Minibinder designs against a Limosilactobacillus nitroreductase family protein

The starting design is a 63-residue minibinder with three helices, the first of which lies along its target, a nitroreductase family protein from Limosilactobacillus. All structures and effects on binding described here come from computation, not experiment.

Target sequence: MALGKYSNHQLTVIQDPKTLKQIKNIYQAPTLIVVSSPDPGQLEFVDAGIIVHNMELAAENEGLAANYNMACLTSLPQAVVPAGMTPCFAVTLGHTKEKLTTRDIDIKRIPVNWIKEG

Starting design: MSPENRTILVAARGALAALELRRRRRGDEDGDDDDDREFRRLIEAAERGEATDADYRRLRELL

Predicted complex (target, then binder):
């Protein structure tokens, strides 16, 4: 059964300071949550994005800073990656410095085109 | 709310999203697992600010 129908994502919540110190690109966040899947294909990576986005929205609702993070995945210590799992995406929770003022981003609604019968 | 309880709620919401994605992809319609119903109920109570410390411990156990 190679179609990914029973792909099981796993969450790994990392709060141990010694472990967090080994992970790059988390900007001293006190908590990292990693979403992993066994042998992920395209669908599992898409689903990891959905899972992380749900966590980010929940964190915002609770007044907790949250940032999705892909850059940390290549520096995860082997010990925190569950056996047989591949990290897909992650989210940091807590302190993010300069988050509100570091970029001048021109925010626009995404373009929409319509394919309609005429 | 304590920082640990906020983390538990965030992780629980992620786990719930994962569960719902799996059910939709399988076409599972029954949703009758007692632990999953309890899990959803506890998350909803926590989001309303009505969850006790015992509720958060239970959420952690169900994760």
């Amino acid at each position: 059964m190679a179609l990914g129908k029973y792909s099981n994502h796993q969450l790994t919540v990392i709060q141990d300071p010694k472990t967090l110190k080994q992970i790059k690109n988390i900007y001293q966040a006190p908590t990292l949550i990693v979403v992993s899947s066994p042998d992920p294909g395209q669908l599992e990576f898409v689903d990891a994005g959905i899972i992380v986005h749900n966590m980010e929205l929940a964190a915002e609702n609770e007044g907790l800073a949250a940032n999705y993070n892909m850059a940390c995945l290549t520096s995860l210590p082997q010990a925190v990656v569950p056996a047989g799992m591949t990290p897909c995406f992650a989210v940091t929770l807590g302190h993010t410095k300069e988050k509100l003022t570091t970029r001048d981003i021109d925010i626009k609604r995404i373009p929409v085109n319509w394919i309609k019968e005429g | 709310m304590s920082p640990e309880n906020r983390t538990i709620l965030v992780a629980a919401r992620g786990a719930l999203a994962a569960l719902e994605l799996r059910r939709r992809r399988r076409g599972d319609e029954d949703g009758d697992d007692d632990d999953d119903r309890e899990f959803r109920r506890l998350i909803e109570a926590a989001e309303r600010g009505e969850a006790t410390d015992a509720d958060y411990r239970r959420l952690r156990e169900l994760l």

Early in that helix, the binder's V10 sits in a hydrophobic patch formed by target M55, A58, A59 and L93. Further along, binder A17, A18 and L21 gather around target I51. Near the helix's end, binder R22 hydrogen-bonds to target N8, and binder R25 forms a salt bridge with target D47. Each design below is compared with the working design, the best one up to that point.

The first design is A17V/L21D. Binder A17 touches target I51 and N54, while L21 rests against target D47, I50 and I51. Predicted affinity is much lower. The valine keeps the alanine's contacts, but the aspartate loses the leucine's and puts a negative charge beside target D47. Repulsion and lost hydrophobic contact are the likely causes, though the swaps are not tested separately.

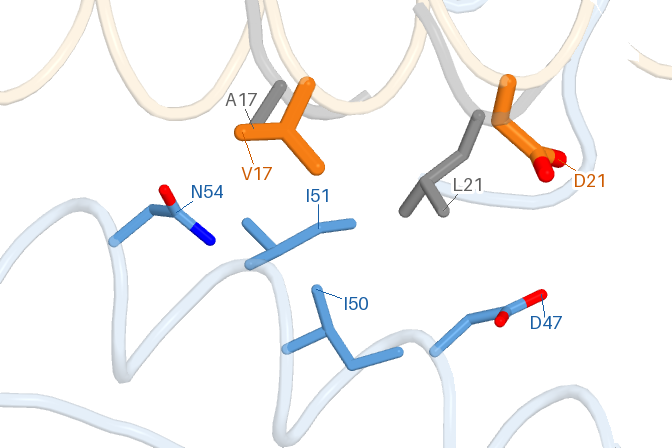
A17V/L21D near target D47, I50, I51 and N54, with old side chains in gray, new ones in orange and target residues in blue. In every panel, a dashed line is a polar contact in that particular model; some don't hold up in repeat predictions, and the text doesn't count them.

V10F/A18L replaces the valine in the target's M55 patch and the alanine against target I51. This design is predicted to bind far more weakly. It cannot be placed on the target with confidence, so its contacts are unknown. One or both of the larger side chains may simply not fit.

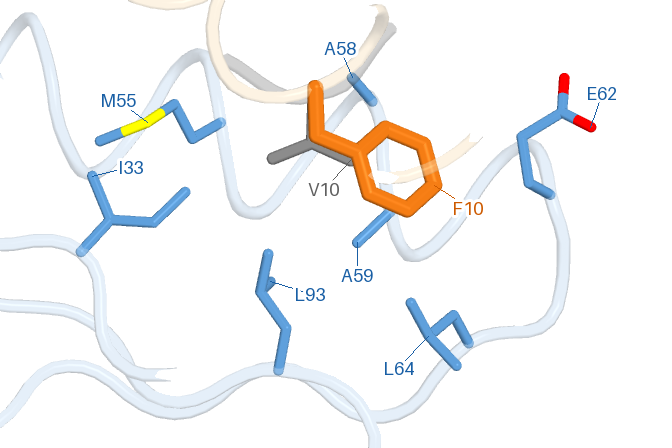
V10F with the surrounding target residues, including M55, A58, A59 and L93.

P3E/R6K/T7I/V10I changes the start of the first helix. Binder P3 has no lasting contact, R6 grazes target E62 and L64, T7 grazes target V13, Q15, T31 and L93, and V10 occupies the M55 patch. Together the swaps are predicted to improve binding, and this becomes the working design. Binder I7 settles against target T31 and L93, and I10 keeps the valine's contacts while also reaching target L64. Binder K6 lies along target E62 and L64 and hydrogen-bonds to the E62 backbone, while E3 finds no steady partner. Fuller coverage of the hydrophobic surface probably helps, but no single swap can take the credit.

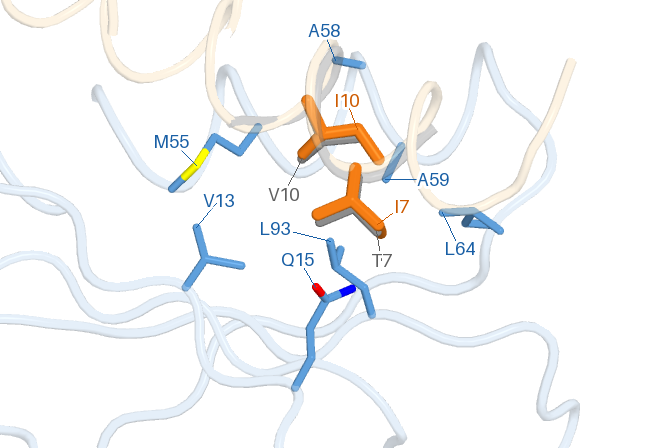
T7I and V10I among target V13, Q15, M55, A58, A59, L64 and L93.

In A11M/L21A, the binder's A11 only brushes target L11, V13 and M55, whereas L21 is the leucine against target D47, I50 and I51. The predicted effect is negative. The methionine gains contact with target L11 and V13, but the new alanine hardly reaches D47 and I50. The binder shifts, gaining contacts with target K5 and Y6 while its K6, I7 and A17 lose hold of target L64, T31 and I51, respectively. Either the missing leucine or the added bulk at position 11 could be responsible.

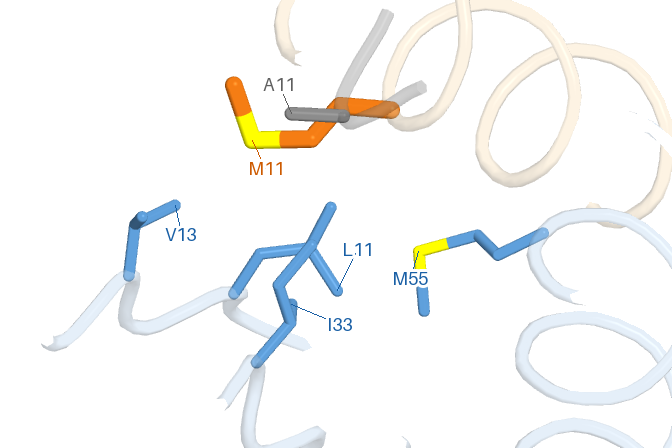
A11M beside target L11, V13, I33 and M55.

R13F replaces a binder arginine that leans on target A58. Predicted affinity is essentially unchanged, and the swap is not kept. The phenylalanine touches the same alanine, which suggests that this contact needs only some nonpolar surface, whether from a ring or an arginine's stem.

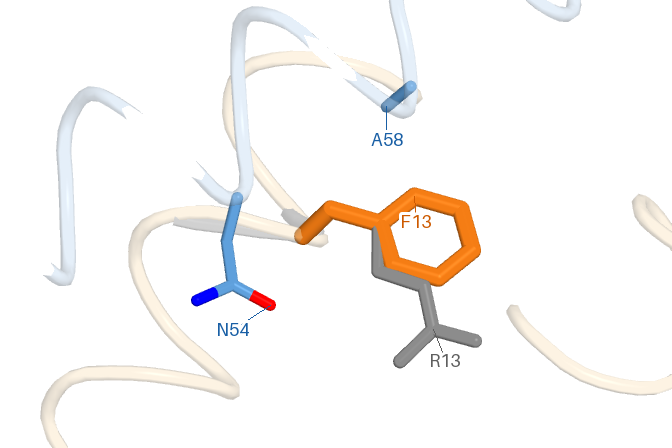
R13F next to target N54 and A58.

D35E lengthens an aspartate in the binder's second helix that has no consistent target contact. The predicted effect is neutral, so the working design stands. The glutamate finds no partner either, which probably explains the result. Elsewhere, binder E3 bonds to target H95 and binder R22 meets target Y6, with no evident benefit.

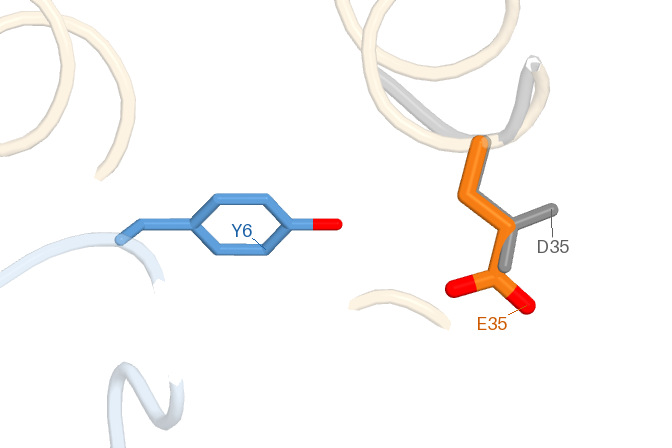
D35E shown with target Y6.

Next comes L9F/I10V/A11F/L21T. Binder L9 touches target E62, I10 spans the M55 patch out to L64, A11 skims target L11, V13 and M55, and L21 covers target D47, I50 and I51. The combination is predicted to impair binding. The phenylalanines add contact with target A58 and V13, but V10 no longer reaches target L64 and T21 misses target I51. The binder shifts again, its I7 leaving target T31 as its E3 bonds to target H95 and T96. The lost hydrophobic contacts plausibly outweigh the additions.

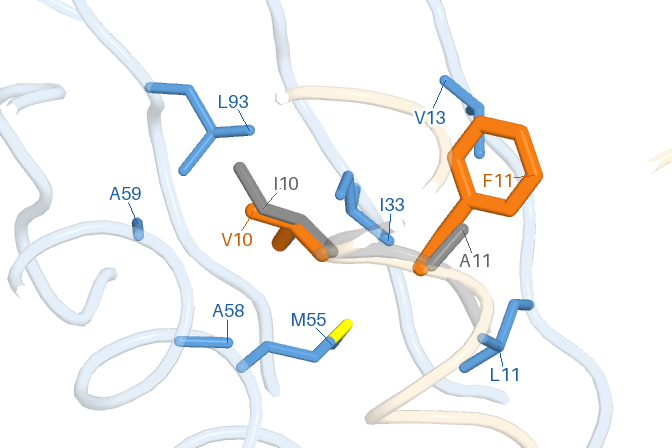
I10V and A11F with target L11, V13, I33, M55, A58, A59 and L93.

D36V replaces another second-helix aspartate with no regular partner on the target. The binder is predicted to bind more tightly, and the swap joins the working design. The valine rests against target Y6, whose aromatic ring likely suits a nonpolar neighbor better than a carboxylate. Far from the swap, binder E3 also hydrogen-bonds to target H95 and T96.

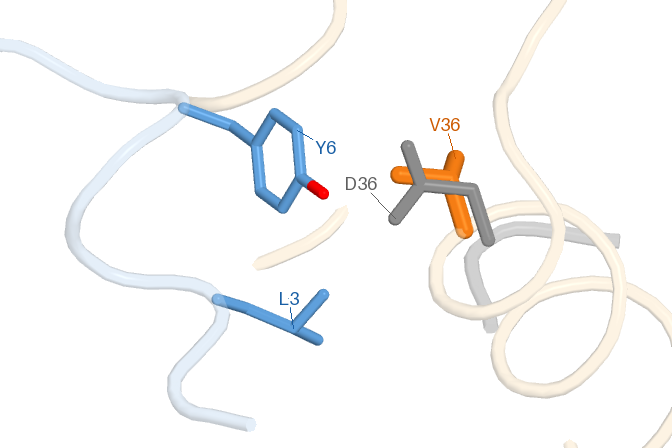
D36V near target L3 and Y6.

E4D shortens a binder glutamate that hydrogen-bonds to target Q15. Predicted binding stays about level, and the swap is set aside. The aspartate only just reaches Q15, and binder E3 loses its bonds to target T96. These polar contacts seem to add little, perhaps because water can satisfy the same groups.

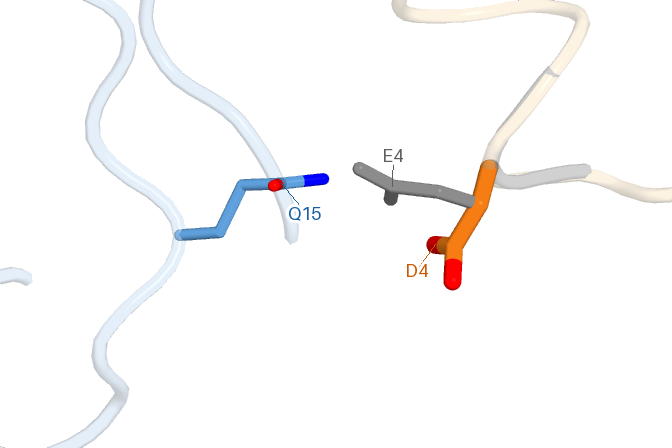
E4D beside target Q15.

K6R/R22P alters both ends of the first helix. Binder K6 lies along target E62 and L64, bonding to the E62 backbone, and R22 lies against target Y6 and S7, bonding to N8. Predicted affinity is lower. The new arginine keeps the lysine's contacts and adds a salt bridge to target E62, and the backbone of binder A18 bonds to target S7. The proline, however, loses all of R22's contacts. It is the likelier culprit, especially since proline lacks the backbone NH that a helix relies on.

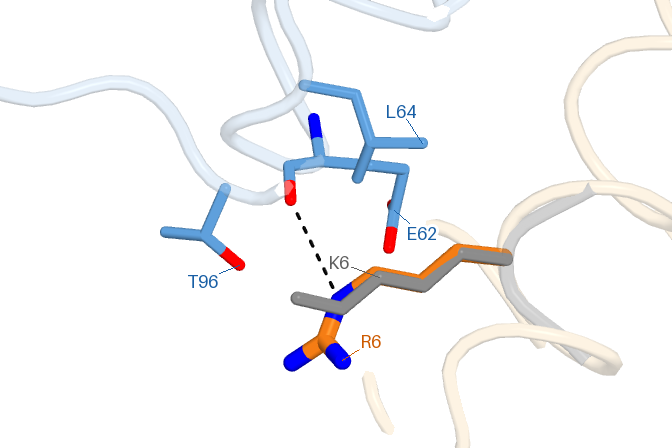
K6R with target E62, L64 and T96.

In E3M/A17E/L21Y/V36A, binder E3 bonds to target H95 and T96, A17 and L21 sit by target I51, and V36 touches target Y6. The predicted effect is strongly negative. The tyrosine leaves target I50 and I51 for H9, D47 and a hydrogen bond with E44. Binder E17 keeps the alanine's partners but brings charge next to target I51, and A36 falls short of target Y6. Binder M3 touches target L64 and H95, while binder K6 loses L64. Giving up hydrophobic contact at both I51 and Y6 is a likely cause.

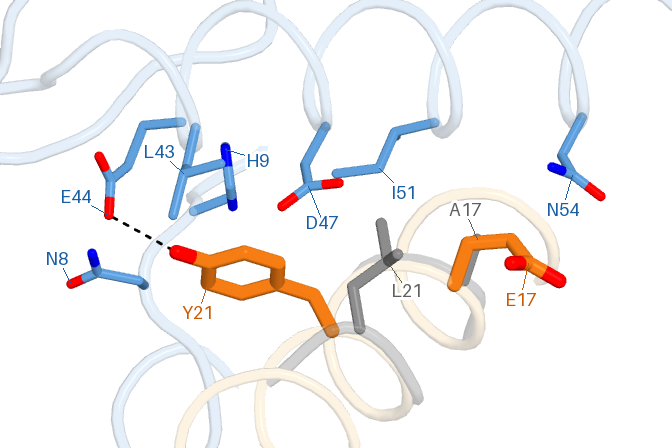
A17E and L21Y among target N8, H9, L43, E44, D47, I51 and N54.

G14A/F39Y changes a binder glycine that lies just within reach of target L11, I51 and M55, and a phenylalanine that rests on target L3. These small additions are predicted to impair binding severely. The alanine touches target L11 and M55, but binder A17 comes away from target I51, and the tyrosine has no stable contact with L3. The methyl group may prop the helix off the surface, or the hydroxyl may dislodge the ring from its nonpolar site. This design cannot distinguish the two.

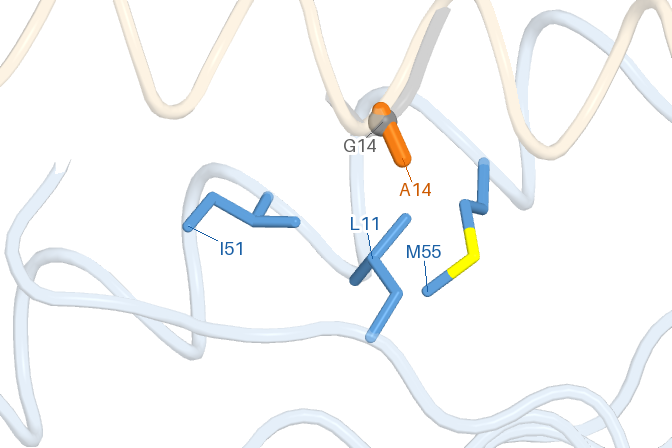
G14A facing target L11, I51 and M55.

K6D/L21K/R22F/L62Y replaces the lysine at target E62 and L64, the leucine at target D47, I50 and I51, the arginine bonded to target N8, and a third-helix leucine that grazes target M1 and L3. Predicted affinity is far lower. Binder D6 sets a like charge against target E62, and K21 keeps only target I50. Binder F22 covers target Y6, S7 and N8 without the hydrogen bond, and Y62 scarcely meets the target. Repulsion and the uncovering of target I51 probably both contribute.

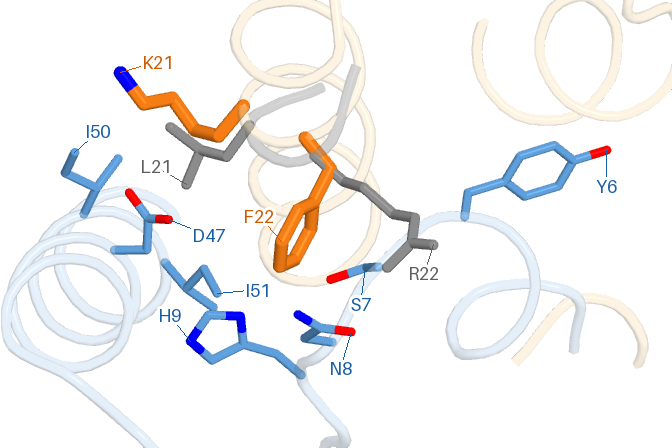
L21K and R22F with target Y6, S7, N8, H9, D47, I50 and I51.

E4D/L19M shortens the glutamate bonded to target Q15 and replaces a binder leucine lying against target Y6. There is no appreciable change in predicted affinity, and neither swap is kept. The aspartate again loses the bond, while the methionine holds target Y6 and also reaches L3. As E4D alone is neutral, the two hydrophobic residues appear roughly interchangeable at position 19.

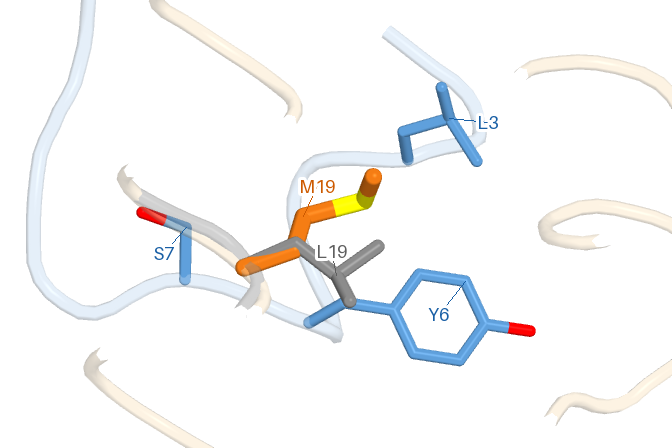
L19M beside target L3, Y6 and S7.

E3S replaces the binder glutamate that hydrogen-bonds to target H95 and T96. The design is predicted to bind about as tightly as before and is not adopted. The serine makes no lasting contact, so those bonds appear dispensable. The earlier gain from D36V therefore more likely comes from the valine itself.

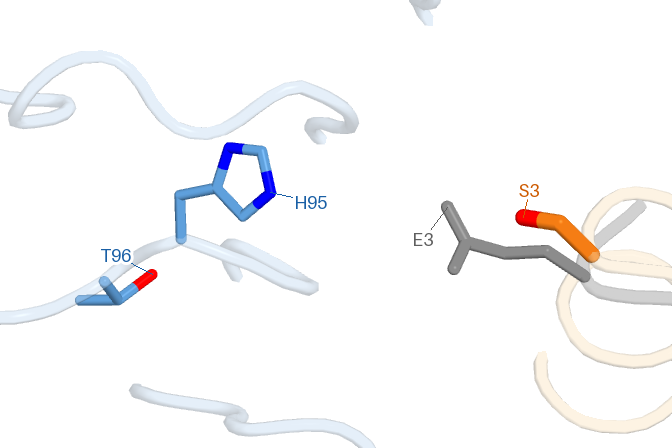
E3S near target H95 and T96.

A15R/D33P changes a binder alanine in slight contact with target L11 and a loop aspartate that touches and hydrogen-bonds to target Y6. The predicted effect is positive, and both swaps enter the working design. The arginine runs along target L3 and bonds to the backbone of target H9, while the proline stays against Y6 without the hydrogen bond. Binder D35 now touches target L3, forms a salt bridge with K5 and bonds to Y6. The arginine's reach and a stiffer loop that positions D35 could each help.

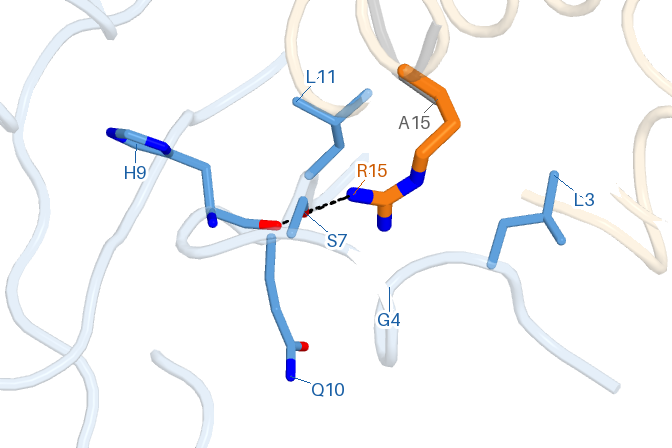
A15R among target L3, G4, S7, H9, Q10 and L11.

This last design, P3E/R6K/T7I/V10I/A15R/D33P/D36V relative to the start, is the best overall. It is predicted to bind far more tightly than the starting design, and its interface is modelled with confidence.

Final design: MSEENKIILIAARGRLAALELRRRRRGDEDGDPDDVREFRRLIEAAERGEATDADYRRLRELL

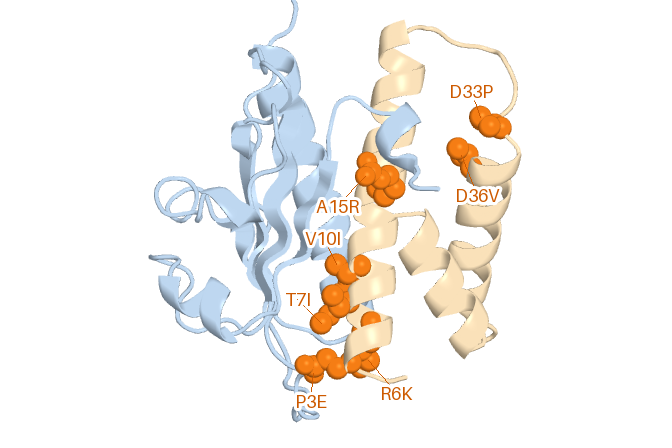
The final complex, with the target in pale blue, the binder in pale orange and side chains that differ from the start as orange spheres.

For this target, the predictions favor a helix with closely fitted hydrophobic side chains: isoleucines at binder positions 7 and 10 over target T31, M55 and L93, small residues at 11, 14, 17 and 18, and leucine at 21 against target I50 and I51. Every design that replaces L21 has lower predicted affinity, although each carries other swaps too. Around this core they favor lysine or possibly arginine at 6 near target E62, with arginines at 22 and 25 for target N8 and D47. At the target's L3 to H9 stretch, the favored binder residues are R15, P33, V36 and F39, with a hydrophobic residue at 19 and D35 pairing with target K5. Binder positions 3, 4 and 13 tolerate the single swaps tried. The features to avoid, judging from designs with several swaps, are acidic residues facing target D47 or E62, proline at 22, and extra bulk where the helix already lies close to the target.